The surface at stake was a largely helical face of an HdeA/HdeB family protein from Stappia, where acidic side chains lie among hydrophobic ones. The binder was a nanobody, which at the start could not be placed reliably on the target. All structures and binding outcomes here were computed, and none was measured.

Target sequence: MICRTMIAAATGLVLSASSLLAMPDASTMKRLETVAFYIGAIDHCRIDVETDRLEAYFLKYDALEPVTWGAVERAMSQGAFIRHQPGSSHCGLVERIMRAEGIID

Starting nanobody: EVQLVESGGGLVQPGRSLTLSCAASGSTLSFLPMGWYRQAPGKQRELVAAIRLRVTNYADSVKGRFTISRDNAKNSIYLQMNSLRPEDTALYYCARRPPSDPDKLYWGQGTQVTVSS

The two are predicted to dock like this:
Amino acid sequence: MICRTMIAAATGLVLSASSLLAMPDASTMKRLETVAFYIGAIDHCRIDVETDRLEAYFLKYDALEPVTWGAVERAMSQGAFIRHQPGSSHCGLVERIMRAEGIID
Amino acid sequence: EVQLVESGGGLVQPGRSLTLSCAASGSTLSFLPMGWYRQAPGKQRELVAAIRLRVTNYADSVKGRFTISRDNAKNSIYLQMNSLRPEDTALYYCARRPPSDPDKLYWGQGTQVTVSS
Repeated sequence: MICRTMIAAATGLVLSASSLLAMPDASTMKRLETVAFYIGAIDHCRIDVETDRLEAYFLKYDALEPVTWGAVERAMSQGAFIRHQPGSSHCGLVERIMRAEGIID
Repeated sequence: EVQLVESGGGLVQPGRSLTLSCAASGSTLSFLPMGWYRQAPGKQRELVAAIRLRVTNYADSVKGRFTISRDNAKNSIYLQMNSLRPEDTALYYCARRPPSDPDKLYWGQGTQVTVSS
């Protein structure tokens, strides 16, 4: 849980430049953007993912911070843009990544 | 492709309540940012409420009266509208807004809400 100085995604309030919101470090941001790209492909790859598992994943990495979430949404949109066939090597990779990240079993 | 189906609109008297529903069929991405927009006759479509994960935001004109919620098991969002006013009269759309293009929305046919005595 974020203390007073690290605040407070739990309130849902977007705070301005007060520095009360915690941003993930750069390596976590790169991981989030990469995984989000592959999450964008789960529907056209026909990978069955529970919405609660995806929600838990993003909460685990504090992705609610607005700049962070904006990057995540952009990455998912890019991953969804190019359609791949279920069973393709790309969709196989998507599935492996979802499993490695604990999003599916 | 996400398909959005709105329901729950109607004619109600001022001060009454309505609940709008929006079912997003078939897509895990339906948990992504979704919201309700409304368009009154002769006016531009405006955002009413939005939800992403557990974060909500509202237009100032509806704060304290409207509540957006999401049911992940049903792939649905809801808009609880309390203390309705004649100025809430509009066609209400469930929508998704892509983060890279704020002028590009996916939405359904809408559900009419009319608040009149």

The first design carried R52V in CDR2. All told, this variant was predicted to bind more weakly than the starting nanobody, which stayed the current lead. Neither had a dependable pose, so contacts could not explain the difference.

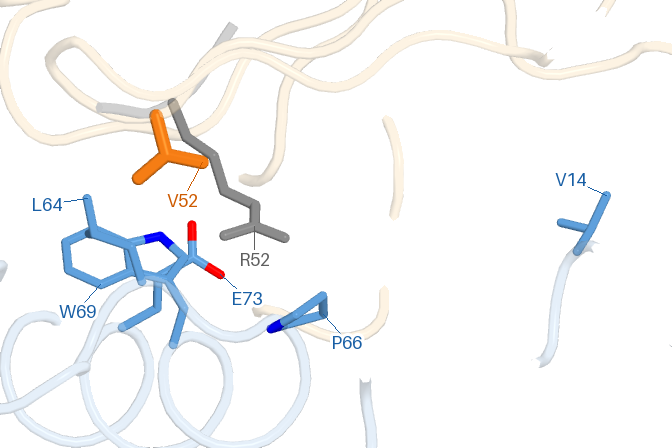
R52V near target L64, P66, W69 and E73, with the old side chain gray, the new one orange and target residues blue. These views use one predicted model apiece and draw its polar contacts as dashes; the text goes by what most predictions agree on, which may be fewer bonds.

What P99V in CDR3 did, basically, was boost predicted binding. A credible pose emerged, with V99 resting on target M76 and its backbone hydrogen-bonded to target S77. Proline restricts the backbone and lacks an amide hydrogen, so replacing it may have let the loop fit this helix. The mutation was kept.

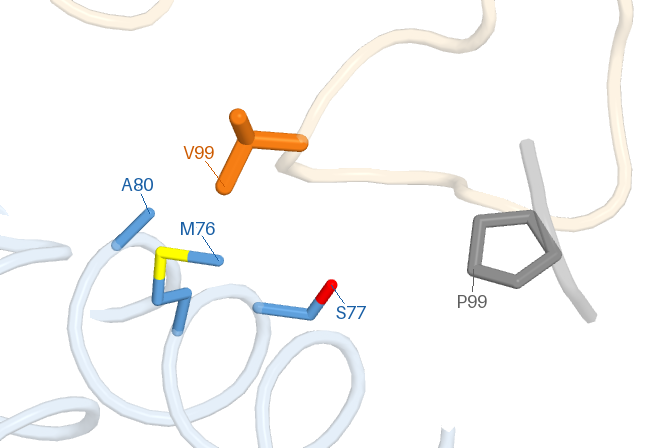
P99V near target M76, S77 and A80, with the old binder laid onto the new pose.

Introducing S27F in CDR1 brought a decline in predicted binding. S27 had hydrogen-bonded to target D43, whereas with phenylalanine the nanobody could no longer be placed reliably. The ring was perhaps too bulky for this spot, and serine stayed.

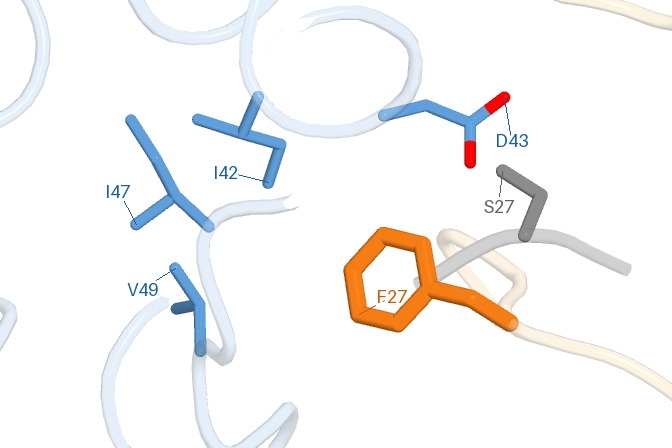
S27F near target I42, D43, I47 and V49.

Modelled engagement of the target intensified with P33N in CDR1. Proline had packed against target E73, which asparagine only grazed, but the pose shifted. Binder L29 gained target I39 and G40, binder T28 traded a hydrogen bond to target D43 for packing on T51, and binder F31 left target L54 and F58. The benefit probably came from this resettling, and N33 joined the current lead.

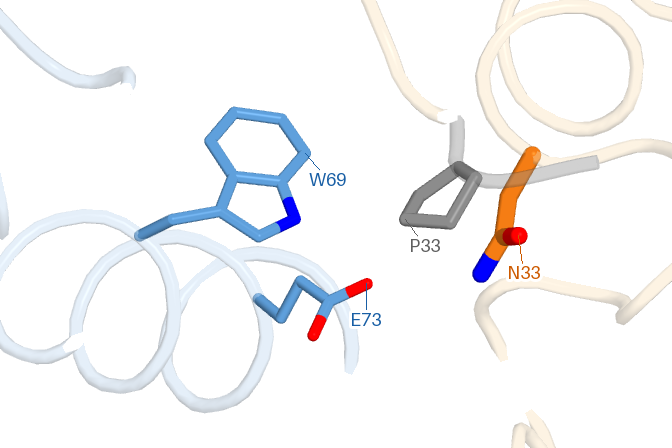
P33N beside target W69 and E73.

All told, the R54K variant, altered in CDR2, was predicted to bind about as well as the current lead. Lysine kept the packing on target L59 but lost the salt bridge to target E55, suggesting that the bridge added little at this stage. Arginine was retained.

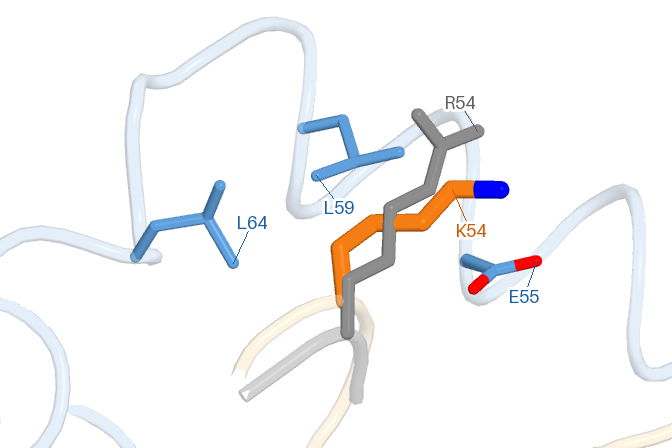
R54K with target E55, L59 and L64.

What the neighbouring V55A did was leave computed binding much as it was. Valine had leaned on target L64, which alanine scarcely reached, so that hydrophobic contact seemed dispensable. The mutation was not adopted.

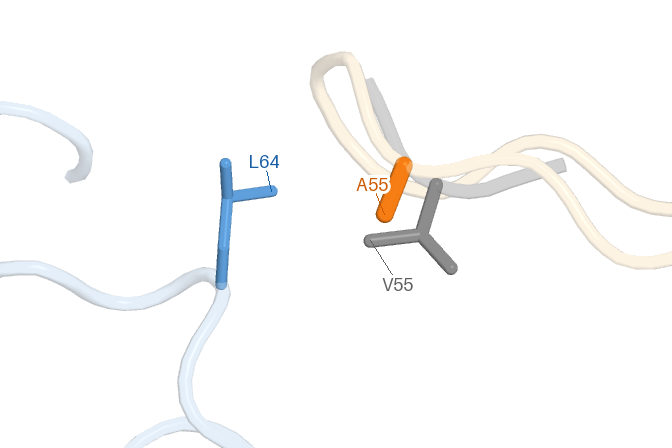
V55A beside target L64.

With L29F in CDR1 came a drop in predicted binding. Phenylalanine kept leucine's contacts with target I39, G40, I42 and D43 and added L54 and M76, but binder T28 came off target T51. The larger ring may have reached farther at the expense of the loop's fit. Leucine stayed.

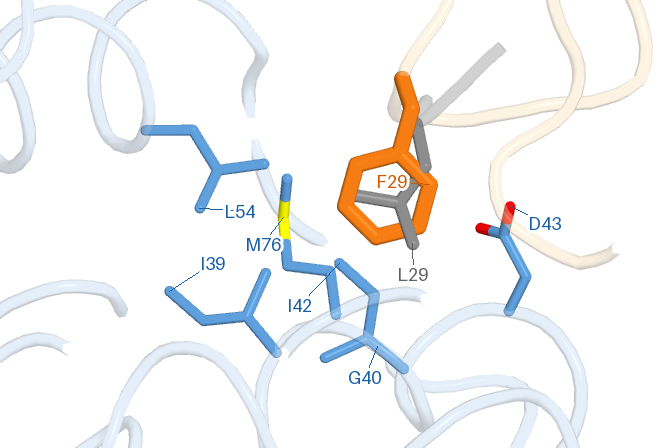
L29F among target I39, G40, I42, D43, L54 and M76.

Predicted engagement by the R52N design persisted essentially unchanged. Asparagine lay against target W69 just as arginine had, so a positive charge appeared unnecessary at this CDR2 position for the moment. The current lead kept R52.

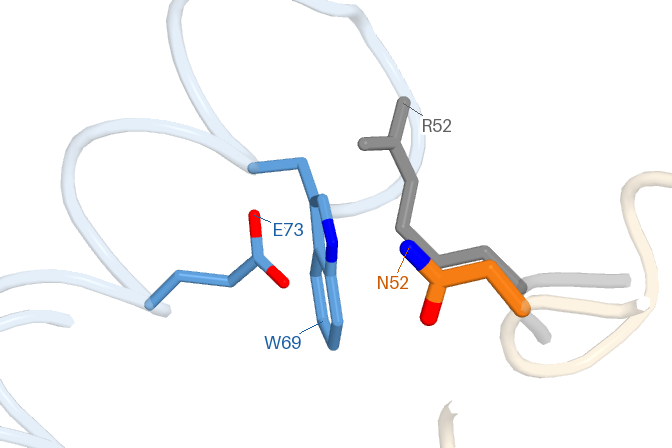
R52N beside target W69 and E73.

Overall, the L53R variant in CDR2 was expected to bind more weakly, and it was set aside. Leucine had nestled against target E55, F58, L64 and W69. Arginine kept the last two and hydrogen-bonded to the L64 backbone, while binder R52 exchanged target W69 for a salt bridge to E73. These polar gains apparently did not repay the lost packing on a mostly hydrophobic patch.

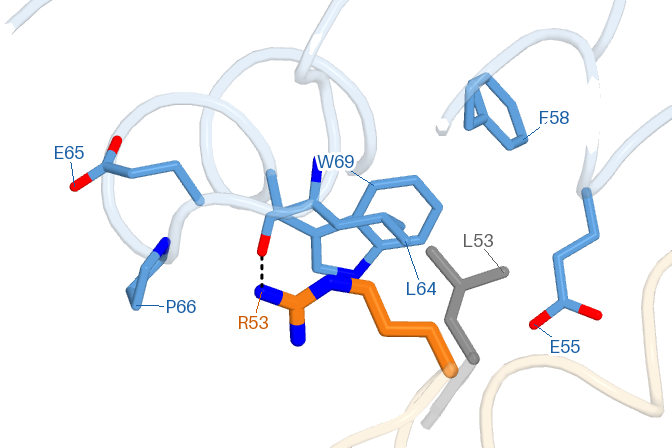
L53R among target E55, F58, L64 and W69.

The effect of L29D in CDR1 was to reduce predicted binding. Leucine's packing on target I39, G40, I42 and D43 vanished, and the new carboxylate sat close to that of D43, where repulsion was likely. Binder T28 picked up target V49, but the design was dropped.

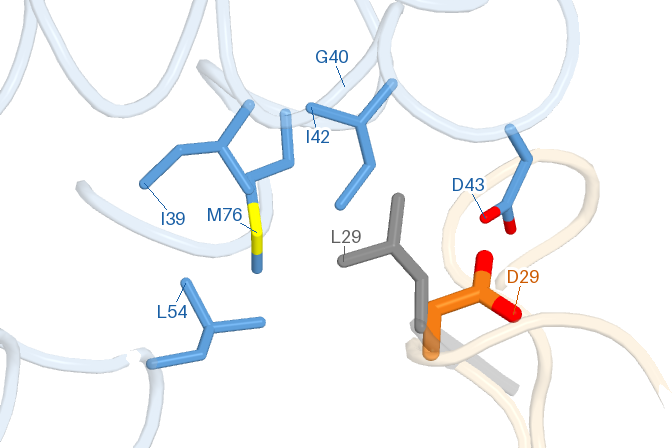
L29D among target I39, G40, I42 and D43.

Introducing R52F in CDR2 gave a decline in computed binding, so arginine stayed. The ring touched target E73 as well as W69, but three binder contacts disappeared: F31 with target T51, L53 with target L64, and the R70 salt bridge to target E55. Together with valine and asparagine, this suggested that the position preferred a polar side chain.

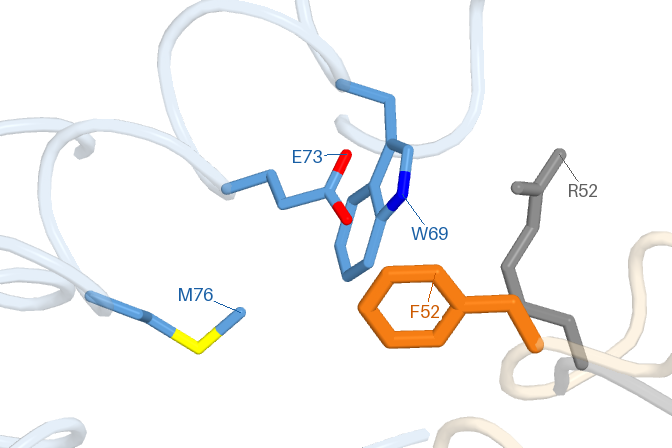
R52F with target W69, E73 and M76.

Modelled engagement held roughly steady with N33Y in CDR1. Asparagine had only brushed target E73, and tyrosine made no lasting target contact. The earlier gain here may therefore have owed more to removing proline than to adding asparagine. N33 remained.

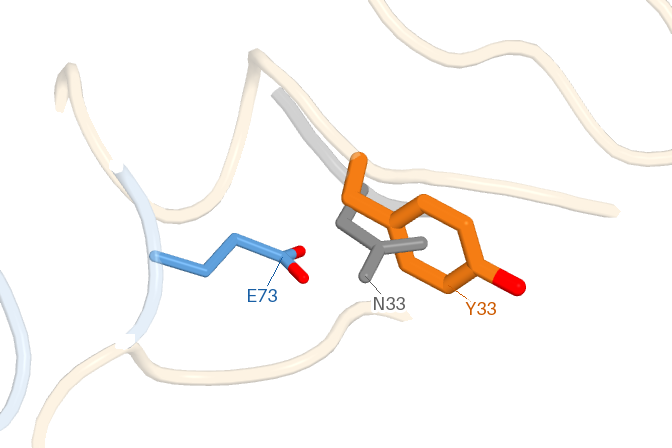
N33Y near target E73.

All told, the S27N variant in CDR1 was predicted to bind more strongly, and it became the current lead. Asparagine packed against target D43 in place of serine's hydrogen bond. Binder T28 gained target I42, and binder R54 gained target L64 and a backbone hydrogen bond to E55. The same three contacts lost with R52F were lost here too, so they were evidently not essential. The advantage may have come from adjustments across both loops.

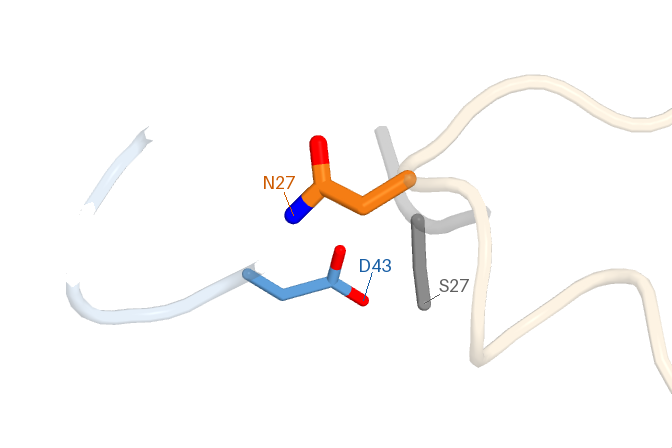
S27N beside target D43.

What T28R in CDR1 did was cut predicted binding sharply. Arginine kept the hydrogen bond to the backbone of target V49 and formed a salt bridge and a backbone hydrogen bond with D43, but gave up threonine's packing on target I42 and T51. Among other changes, binder L29 lost target I42 and D43 while gaining M76. Close fit seemed to matter more than charge pairing, and threonine stayed.

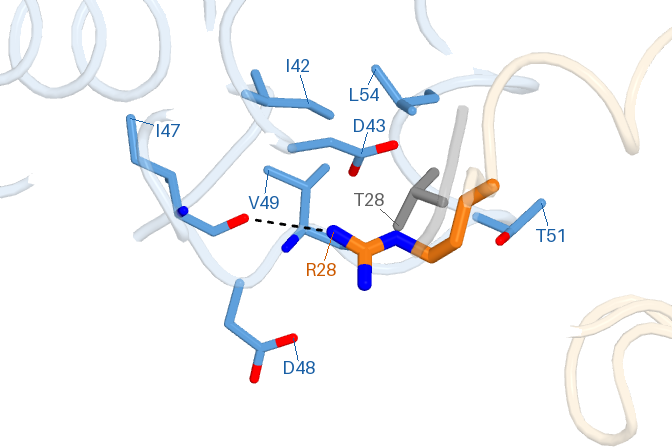
T28R among target I42, D43, V49 and T51.

Putting S100G into CDR3 produced a decline in predicted binding, and it was not kept. Serine had skimmed target A80 and glycine skimmed S77 and A80, which explained little. Elsewhere, the three contacts lost with S27N returned, while binder N33 and R54 lost hydrogen bonds to target E73 and E55, respectively, and binder V55 left target L64. Glycine may have loosened the loop.

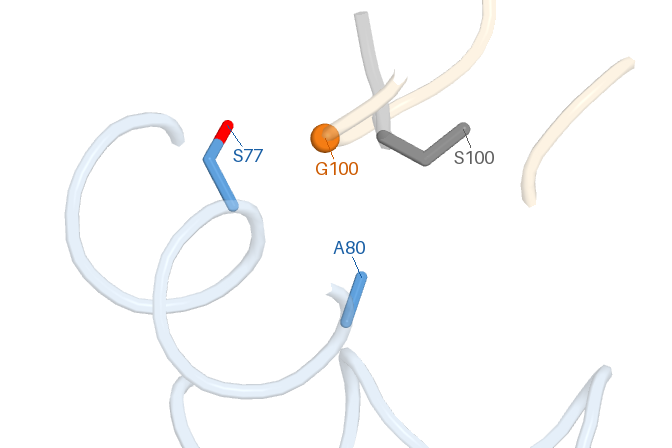
S100G near target S77 and A80.

Modelled engagement waned steeply with L29R in CDR1. Leucine's packing on target I39, G40, I42 and D43 was lost, along with its backbone hydrogen bond to D43, and arginine merely grazed target D48. The pose shifted, breaking contacts of binder N27 and T28 as well. A long, charged side chain apparently could not occupy leucine's niche, and the design was discarded.

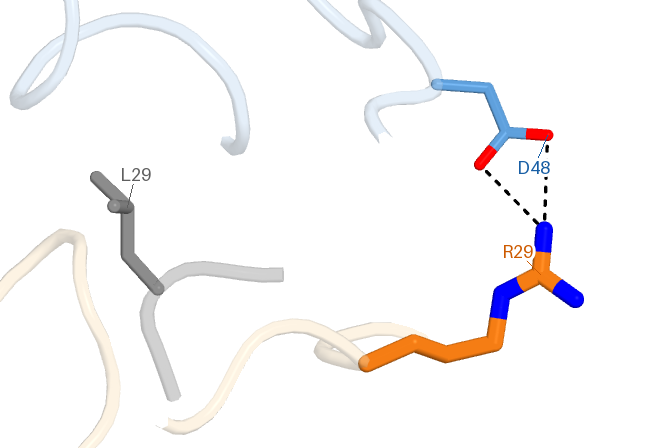
L29R near target D48, with the old binder laid onto the new pose.

On balance, the V99Y variant in CDR3 was predicted to bind more strongly, and it was kept. Tyrosine preserved valine's packing on target M76 and S77 and the backbone hydrogen bond to S77, then added packing and a hydrogen bond with target E73. Binder R52 also gained a salt bridge to E73 and a backbone hydrogen bond to target W69, although binder N33 lost its bond to E73 and binder L53 left target F58. A ring tipped with a hydroxyl plausibly suited this partly hydrophobic, partly acidic stretch.

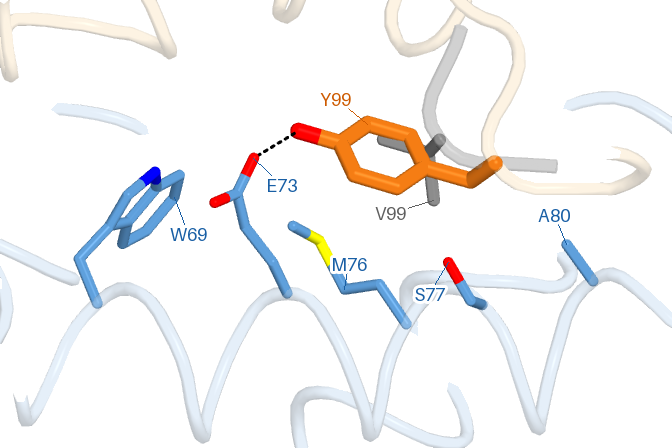
V99Y with target W69, E73, M76, S77 and A80.

That design was the best overall, differing from the start by S27N, P33N and P99Y. It was predicted to bind far better than the starting nanobody, with moderate confidence in the modelled interface.

Final nanobody: EVQLVESGGGLVQPGRSLTLSCAASGNTLSFLNMGWYRQAPGKQRELVAAIRLRVTNYADSVKGRFTISRDNAKNSIYLQMNSLRPEDTALYYCARRPYSDPDKLYWGQGTQVTVSS

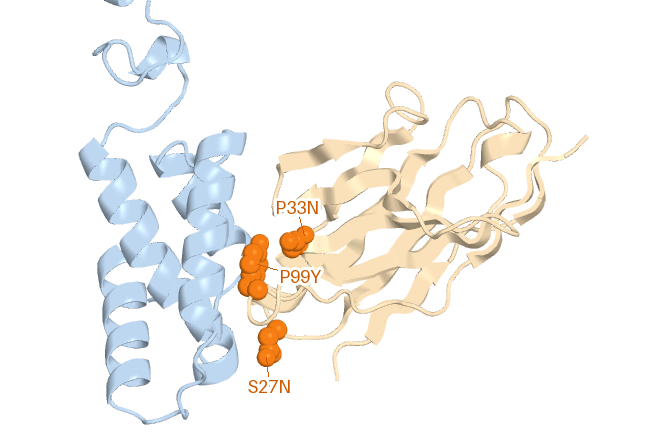
The whole final complex, with the target pale blue, the binder pale orange and side chains that differ from the start as orange spheres.

The predictions favored a CDR1 fitted closely around target D43, which took backbone hydrogen bonds from binder T28, L29 and S30. Binder position 27 did best with asparagine, position 28 with compact threonine against target I42 and T51, and position 29 with leucine against target I39, G40 and I42. In CDR2, they favored leucine at 53 against target W69 and a polar residue at 52, where arginine ultimately paired with target E73. Binder positions 54 and 55 tolerated conservative changes. In CDR3, tyrosine at 99 did best, spanning target E73, M76 and S77. Framework N72 also met target T51, D52 and E55, but was never varied.

The choices to avoid in the binder, by these predictions, were proline at 33 or 99, glycine at 100, phenylalanine at 27 or 29, hydrophobic residues at 52, and either charge at 29. Although this face of the target carried several acids, arginine at 28, 29 or 53 weakened predicted binding, and those positions were better served by uncharged side chains that packed snugly.